The target is a cyclophilin TM1367-like domain-containing protein from an unclassified Desulfotomaculum. Its binding site is a patch of aromatic side chains on strands, bordered by loops and several charged residues.

Target sequence: MKIIIESGASSWQATINQTPTGQLIFEALPFKCTANRWGKEIYFIIPVAADLEPGSTNVVSKGDLGYWPTGNAFCIFFGATPISEGNKIVAASAVNIFGSIAGDLESLDQVADGDEIYVKKA

Starting binder, a helical minibinder of 67 residues: RLEELRRELRRLLEENRPYIRALFEGREDFPSVRARILRMAEPFDERELEGFLERLRRAVERVRAAQ

Backbone model:
């Protein structure tokens, strides 16, 4: 399932997987949200509730899209968070991985804390 | 026990201001970084906050040891 993430003049394509969390998020699109920065992670509250799934993890990979039940947040991981160790990208707590973002991950760094995020079906 | 952990988090931040700033590459002032950390941790339950504190203390010590 294809989606578009937008902020300012920039956009990124992403794919949502077939997990229960992924389906819930896709069905609830579009979102207009406010970005929070946490190192090389962007997260924002969305109107979706989902519980942790058997594949949940707090060690993630560059380009992962995670859903954070504790904060009801859509998370975009593109590098080290403030609590990351070594080569691991460490989320604040467990997330459901529900997709991946494509394209130039480094350009995500231009999204500032407080910036508007728009997420829609492609 | 949750309130004790929240007090510990606030104390850790106050006692380690330059190291906390360094986790955000020194690009923001301490009040901004403090607010960001507290916002991230606000919805945690006891177990999550305990684990977060442990990881944050390790991150602070890594920065301190590198100086």
């Amino acid at each position: 399932m294809k989606i578009i993430i937008e902020s300012g003049a920039s956009s990124w394509q992403a794919t949502i997987n077939q997990t229960p969390t992924g389906q819930l998020i896709f069905e609830a699109l579009p979102f207009k949200c406010t970005a929070n920065r946490w190192g090389k992670e962007i997260y924002f509250i969305i109107p979706v509730a989902a519980d942790l799934e058997p594949g949940s993890t707090n060690v993630v990979s560059k380009g992962d899209l995670g859903y954070w039940p504790t904060g009801n947040a859509f998370c975009i991981f593109f590098g080290a968070t403030p609590i990351s160790e070594g080569n691991k990208i460490v989320a604040a707590s467990a997330v459901n991985i529900f997709g991946s973002i494509a394209g130039d991950l480094e350009s995500l760094d231009q999204v500032a804390d407080g910036d508007e995020i728009y997420v829609k079906k492609a | 026990r949750l309130e004790e952990l929240r007090r510990e988090l606030r104390r850790l931040l106050e006692e380690n201001r330059p190291y906390i700033r360094a986790l955000f590459e020194g690009r923001e002032d301490f009040p901004s970084v403090r607010a960001r950390i507290l916002r991230m941790a606000e919805p945690f339950d006891e177990r999550e906050l305990e684990g977060f504190l442990e990881r944050l203390r390790r991150a602070v010590e890594r920065v301190r040891a590198a100086q």

At the site, the target's W38, Y43, W68, I83 and A92 offer nonpolar surface, T70 and S93 offer hydroxyls, and E85 and D113 carry negative charge. All structures and changes in binding here are computed, not measured. In each round, a script makes one or more swaps in the current lead, the best design so far.

Does R36E leave the binder binding better or worse than the starting design? Worse, by prediction. In the binder's third helix, R36 forms a salt bridge with target D113 and a hydrogen bond to the backbone of target R37. Glutamate loses both and sets a negative charge beside D113, which probably repels it.

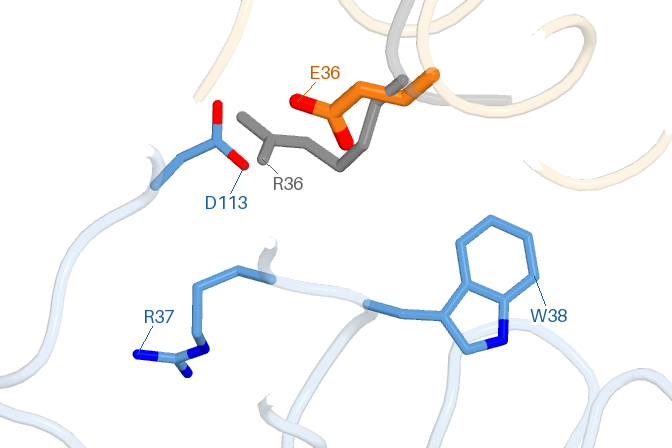
R36E near target R37, W38 and D113, with the old side chain gray, the new one orange and target residues blue. In every panel, a dashed line is a polar contact in that particular model; the discussion ignores those that don't recur across predictions.

Before L23A+P43S goes on an order sheet, should we expect it to hurt binding? Yes, predicted binding suffers badly. Binder L23, in the second helix, grazes target P82, while the loop residue P43 rests against target W68 and T70. The variant cannot be placed reliably on the target. Lost nonpolar contact or a looser loop could be responsible, but the two swaps cannot be separated.

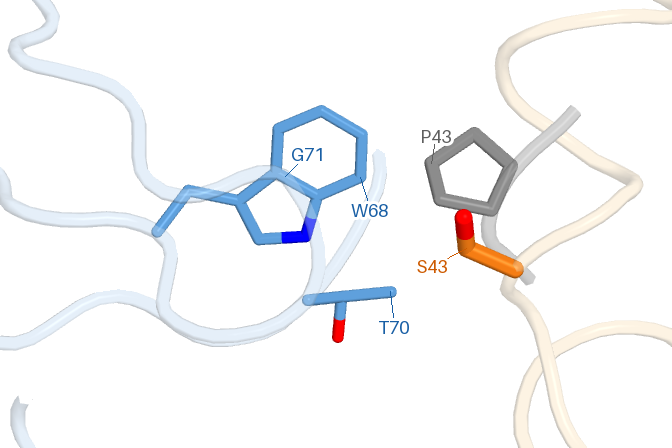
P43S with target W68, T70 and G71.

What happens to binding when the binder carries E48H? It is predicted to deteriorate. From the binder's fourth helix, E48 hydrogen-bonds to target T70 and S93. Histidine only brushes them, and binder R55 loses its packing against target I83. A carboxylate seems better suited to this pair of hydroxyls.

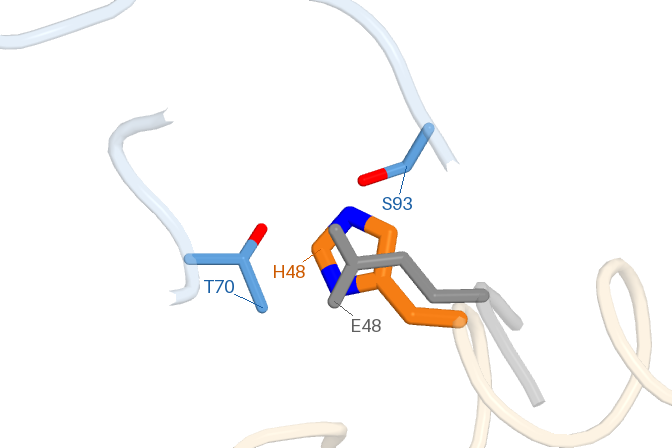
E48H with target T70 and S93.

Does R55F+R62Y reduce the binder's hold on the target? Yes, the modelled hold is greatly reduced. Both arginines lie in the fourth helix: R55 meets target I83 and hydrogen-bonds to the A92 backbone, while R62 bonds to the target's S84 backbone and pairs with its E85. The aromatic replacements lack their charge and flexible reach, and no dependable complex emerges. Either swap could be at fault.

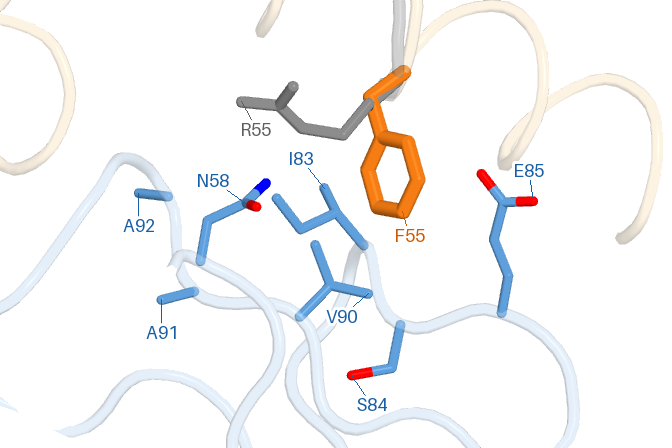
R55F laid onto the earlier design's pose, with target I83, S84, E85 and A92 among its neighbours.

True or false: R36A+M40P would boost affinity. False; predicted affinity falls steeply. Binder M40, in the third helix, nestles among target W38, Y43, W68 and A92. Proline would give up that reach and could distort the helix, while alanine removes the charge that pairs with target D113. The variant finds no convincing position, and this round alone cannot divide the blame.

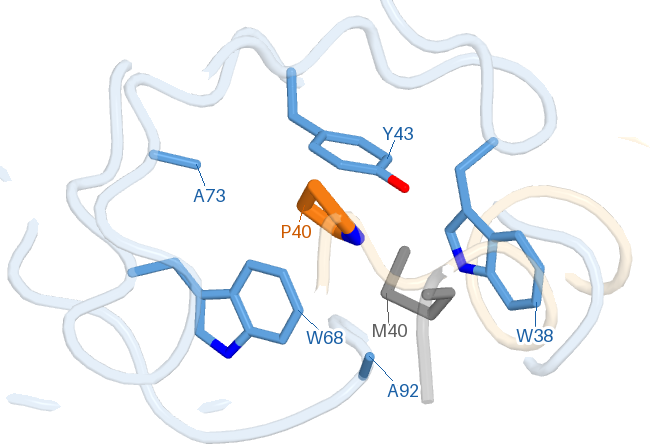
M40P laid onto the earlier design's pose, with target W38, Y43, W68 and A92.

Is binding better or worse with F44M? Better, in the prediction, and this variant becomes the current lead. In the loop before the binder's fourth helix, F44 lies against target W68 and A92. Methionine touches these and target T70 only lightly. A flexible side chain may be easier to accommodate than a ring, though the contacts do not explain the gain.

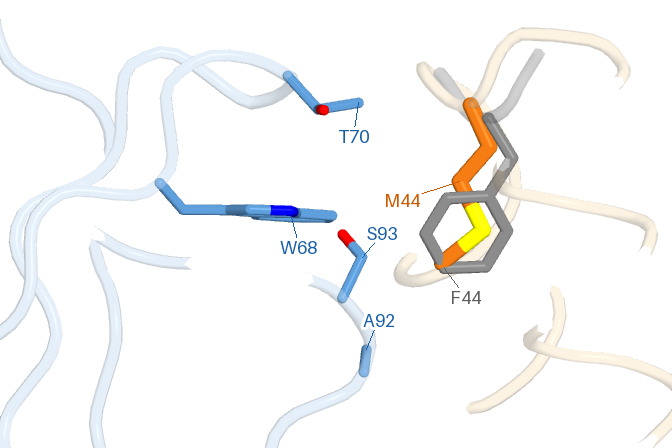
F44M with target W68, T70, A92 and S93.

Would F52P hurt binding? Yes, computed binding suffers. From the fourth helix, binder F52 presses against target W38, I83 and A92, whereas proline merely skims A92 and S93. New contacts elsewhere, including binder L56 against target I83, do not compensate. The likely costs are the missing ring and a strained helix.

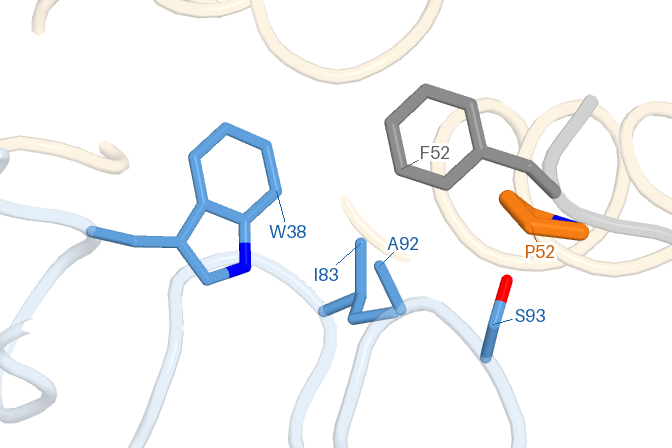
F52P with target W38, I83, A92 and S93.

What happens with R36A alone? Predicted binding stays about level, and the swap is not kept. Alanine gives up the bonds to target R37 and D113 and just reaches target W38, while binder M44 settles against target A92. The arginine's bonds apparently bring little net benefit, which makes M40P the likelier culprit in the earlier pair.

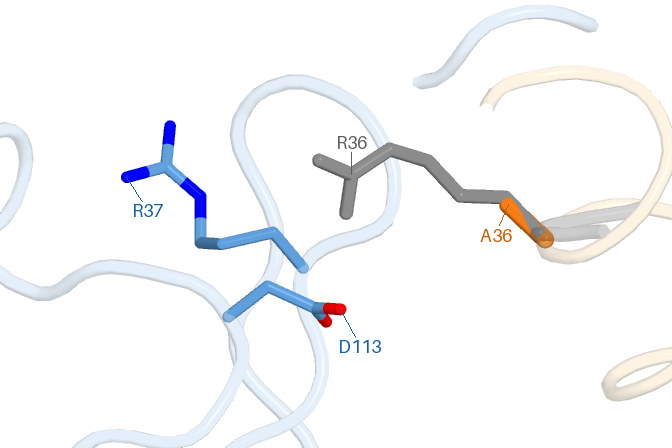
R36A with target R37 and D113.

Does R36E weaken the hold now that the binder carries M44? Yes, the predicted hold is again reduced. Glutamate trades the bonds to target R37 and D113 for a like charge beside D113, and added packing by binder M44 and L56 does not rescue it. Since alanine is tolerated, repulsion is a better explanation than the lost salt bridge.

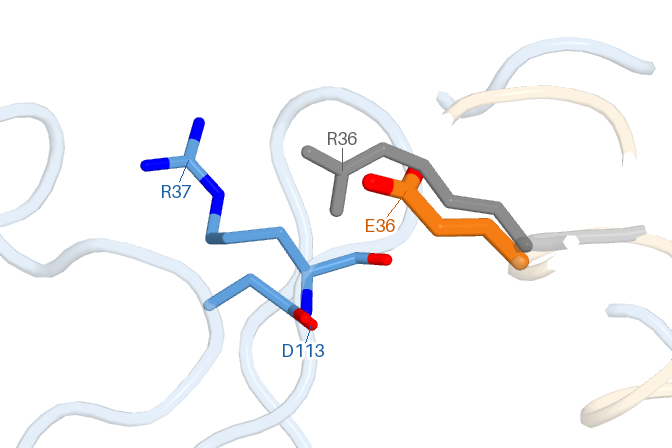
R36E with target R37 and D113.

True or false: L13I+D45S would raise affinity. True, predicted affinity goes up, and both swaps join the current lead. Binder position 13 is in the first helix and 45 is in a loop, and neither keeps steady contact with the target before or after. Binder L56 gains packing against target I83, perhaps through a small shift in the fold, but neither swap can be credited individually.

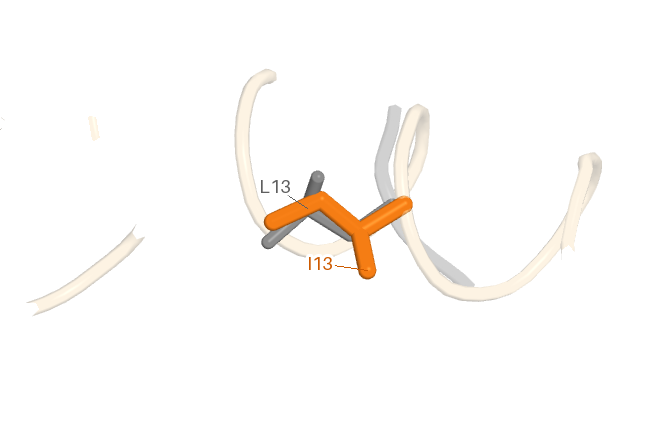
L13I, with no target residue close enough to draw.

Does P43I leave binding better or worse than in the current lead? Worse, as modelled. Isoleucine lies against target W68 and T70, just as proline does. Elsewhere, binder M44 and E48 gain contacts with target W68, but binder R39 loses packing against target N36, and binder R55 loses its hydrogen bond to target A92. Proline's rigidity may help align the flanking helices.

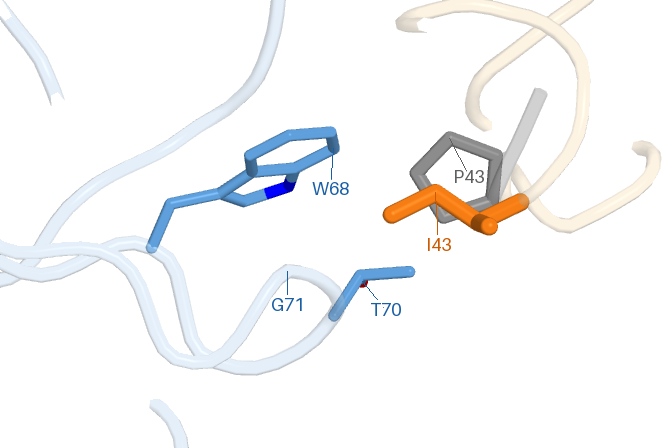
P43I with target W68, T70 and G71.

Does R55F hurt binding on its own? Yes, predicted binding suffers severely, with no trustworthy arrangement of the two proteins. Arginine lies along target I83 and donates a hydrogen bond to the target's A92 backbone. A rigid ring with no donor probably fits that space poorly. This swap could account for the earlier loss with R55F+R62Y, leaving the effect of R62Y unknown.

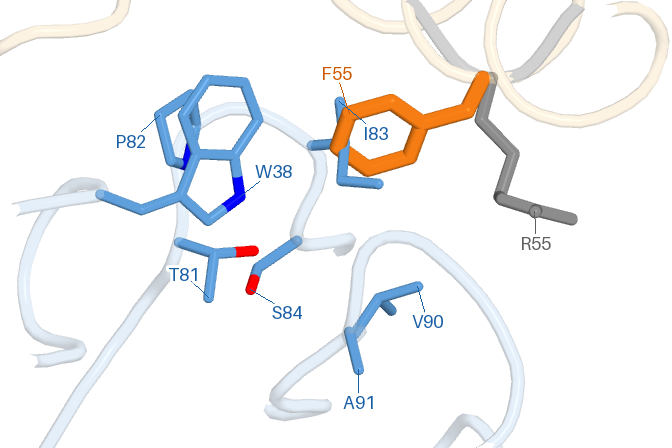
R55F laid onto the earlier design's pose, with target W38, P82, I83 and V90 among its neighbours.

What becomes of binding with E48F? It is expected to deteriorate sharply. Phenylalanine cannot replace glutamate's hydrogen bonds to target T70 and S93, and the binder no longer has a well-defined placement. Together with the histidine result, this suggests that bulky rings are a poor match for this polar spot.

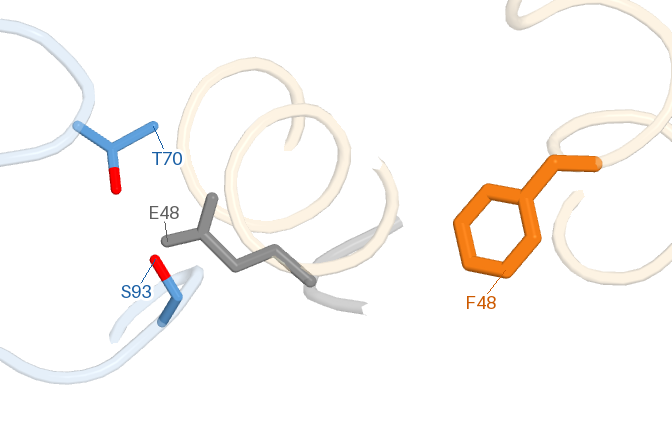
E48F laid onto the earlier design's pose, with target T70 and S93.

Does R36M loosen the binder's hold? No, the predicted hold becomes firmer, and the swap is carried forward. Methionine loses the salt bridge and the bond to target R37 but still rests against target D113, and binder R39 gains a hydrogen bond to target Y43. A long, neutral side chain plausibly supplies packing that alanine lacks without the repulsion glutamate brings.

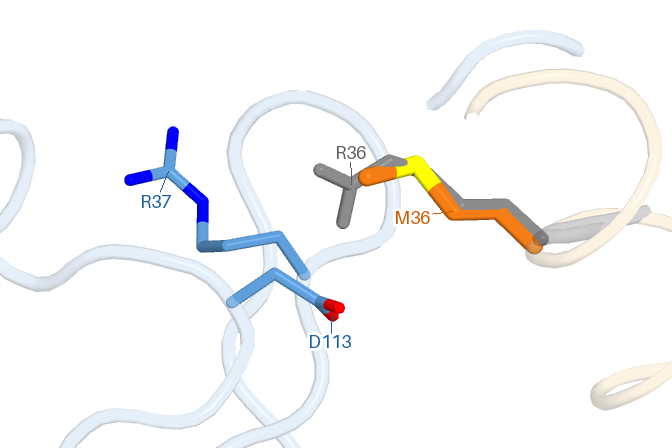
R36M with target R37 and D113.

True or false: F52K would increase affinity. False; computed affinity drops a long way, and the binder's position becomes uncertain. The phenylalanine ring covers target W38, I83 and A92. Lysine would bring a charge onto that nonpolar surface, where shedding its surrounding water is probably costly.

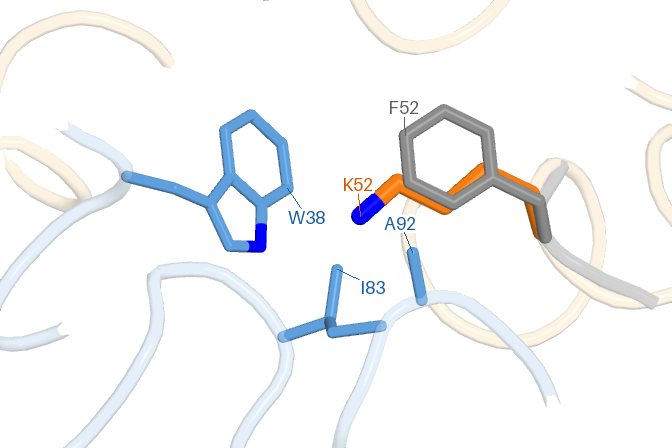
F52K laid onto the earlier design's pose, with target W38, I83 and A92.

Is the binder better or worse off with E48A+F52I? Far worse, in predicted binding. Alanine loses the hydrogen bonds to target T70 and S93, while isoleucine keeps target I83 and A92 but no longer reaches W38. Binder R39 also loses its bond to target Y43, and a new salt bridge from binder E25 to target K40 does not make up the difference. Both swaps may contribute.

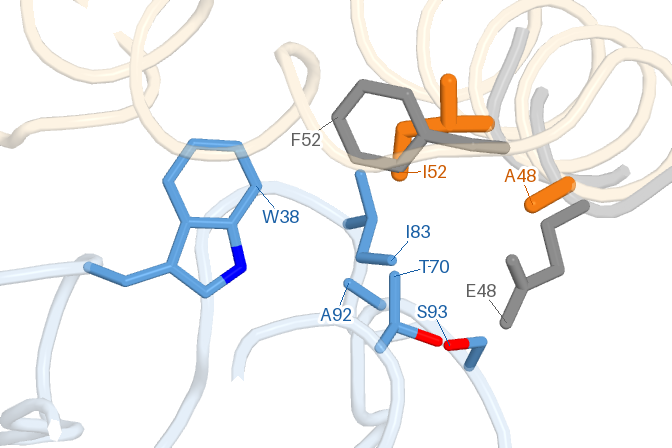
E48A+F52I with target W38, T70, I83, A92 and S93.

Would M44E harm binding? Yes, modelled binding suffers heavily, and no reliable bound structure is found. Binder M44 makes only light contact with target W68, T70 and A92, yet its chemistry seems to matter. Both phenylalanine and methionine are accommodated there, suggesting that these largely nonpolar surroundings disfavor a carboxylate.

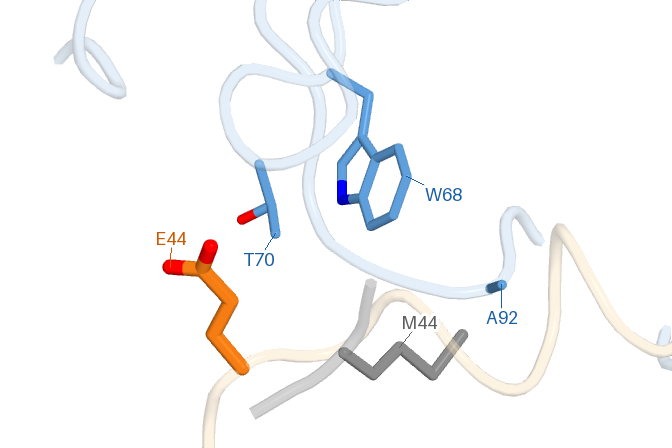
M44E with target W68, T70 and A92.

What happens when the binder carries R17E? Binding is predicted to stay about level, so the current lead stands. Position 17, in the binder's second helix, has no lasting contact with the target as either residue, which is probably why reversing its charge matters so little.

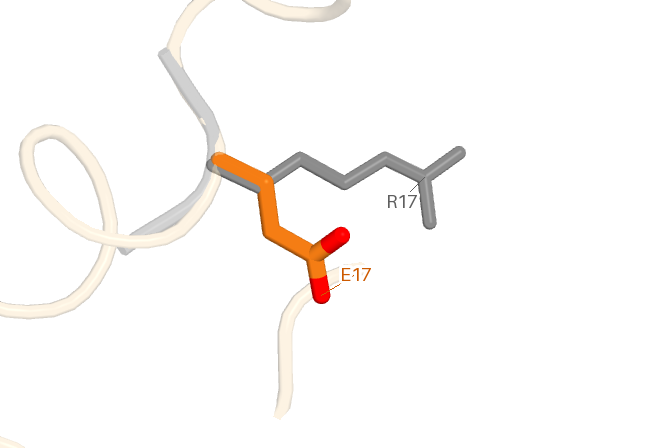
R17E, with no target residue close enough to draw.

The best design carries L13I+R36M+F44M+D45S. It is predicted to bind far better than the start, and its interface is modelled with confidence.

Final sequence: RLEELRRELRRLIEENRPYIRALFEGREDFPSVRAMILRMAEPMSERELEGFLERLRRAVERVRAAQ

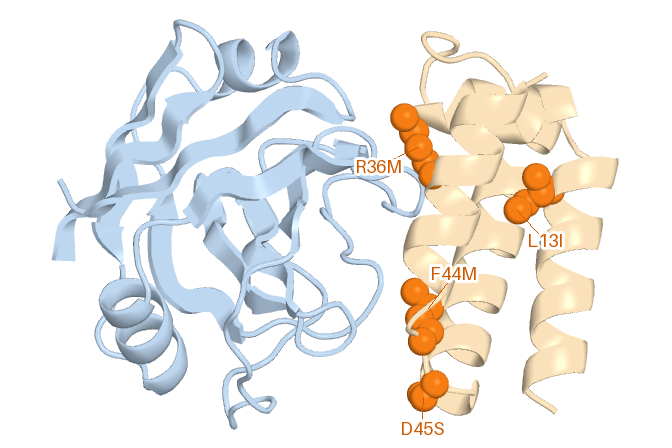
The whole final complex, with the target pale blue, the binder pale orange and the side chains that differ from the start as orange spheres.

For this target, the predictions favor a nonpolar centre with well-placed polar groups around it. Binder M40 and an aromatic F52 cover the surface around target W38 and A92, supported by binder F24, I37 and L56. Position 48 does best as glutamate, facing target T70 and S93, and position 55 as arginine, lying along target I83. Binder R39 pairs with target D113, and binder R58 and R62 with target E85, although none of these three arginines is tested alone.

Among the residues tried, the predictions also prefer methionine at binder positions 36 and 44 and proline at 43. I13 and S45 help as a pair, apparently indirectly. The changes to avoid are negative charge at 36 or 44, rings at 48 or 55, lysine or proline at 52, and probably proline at 40.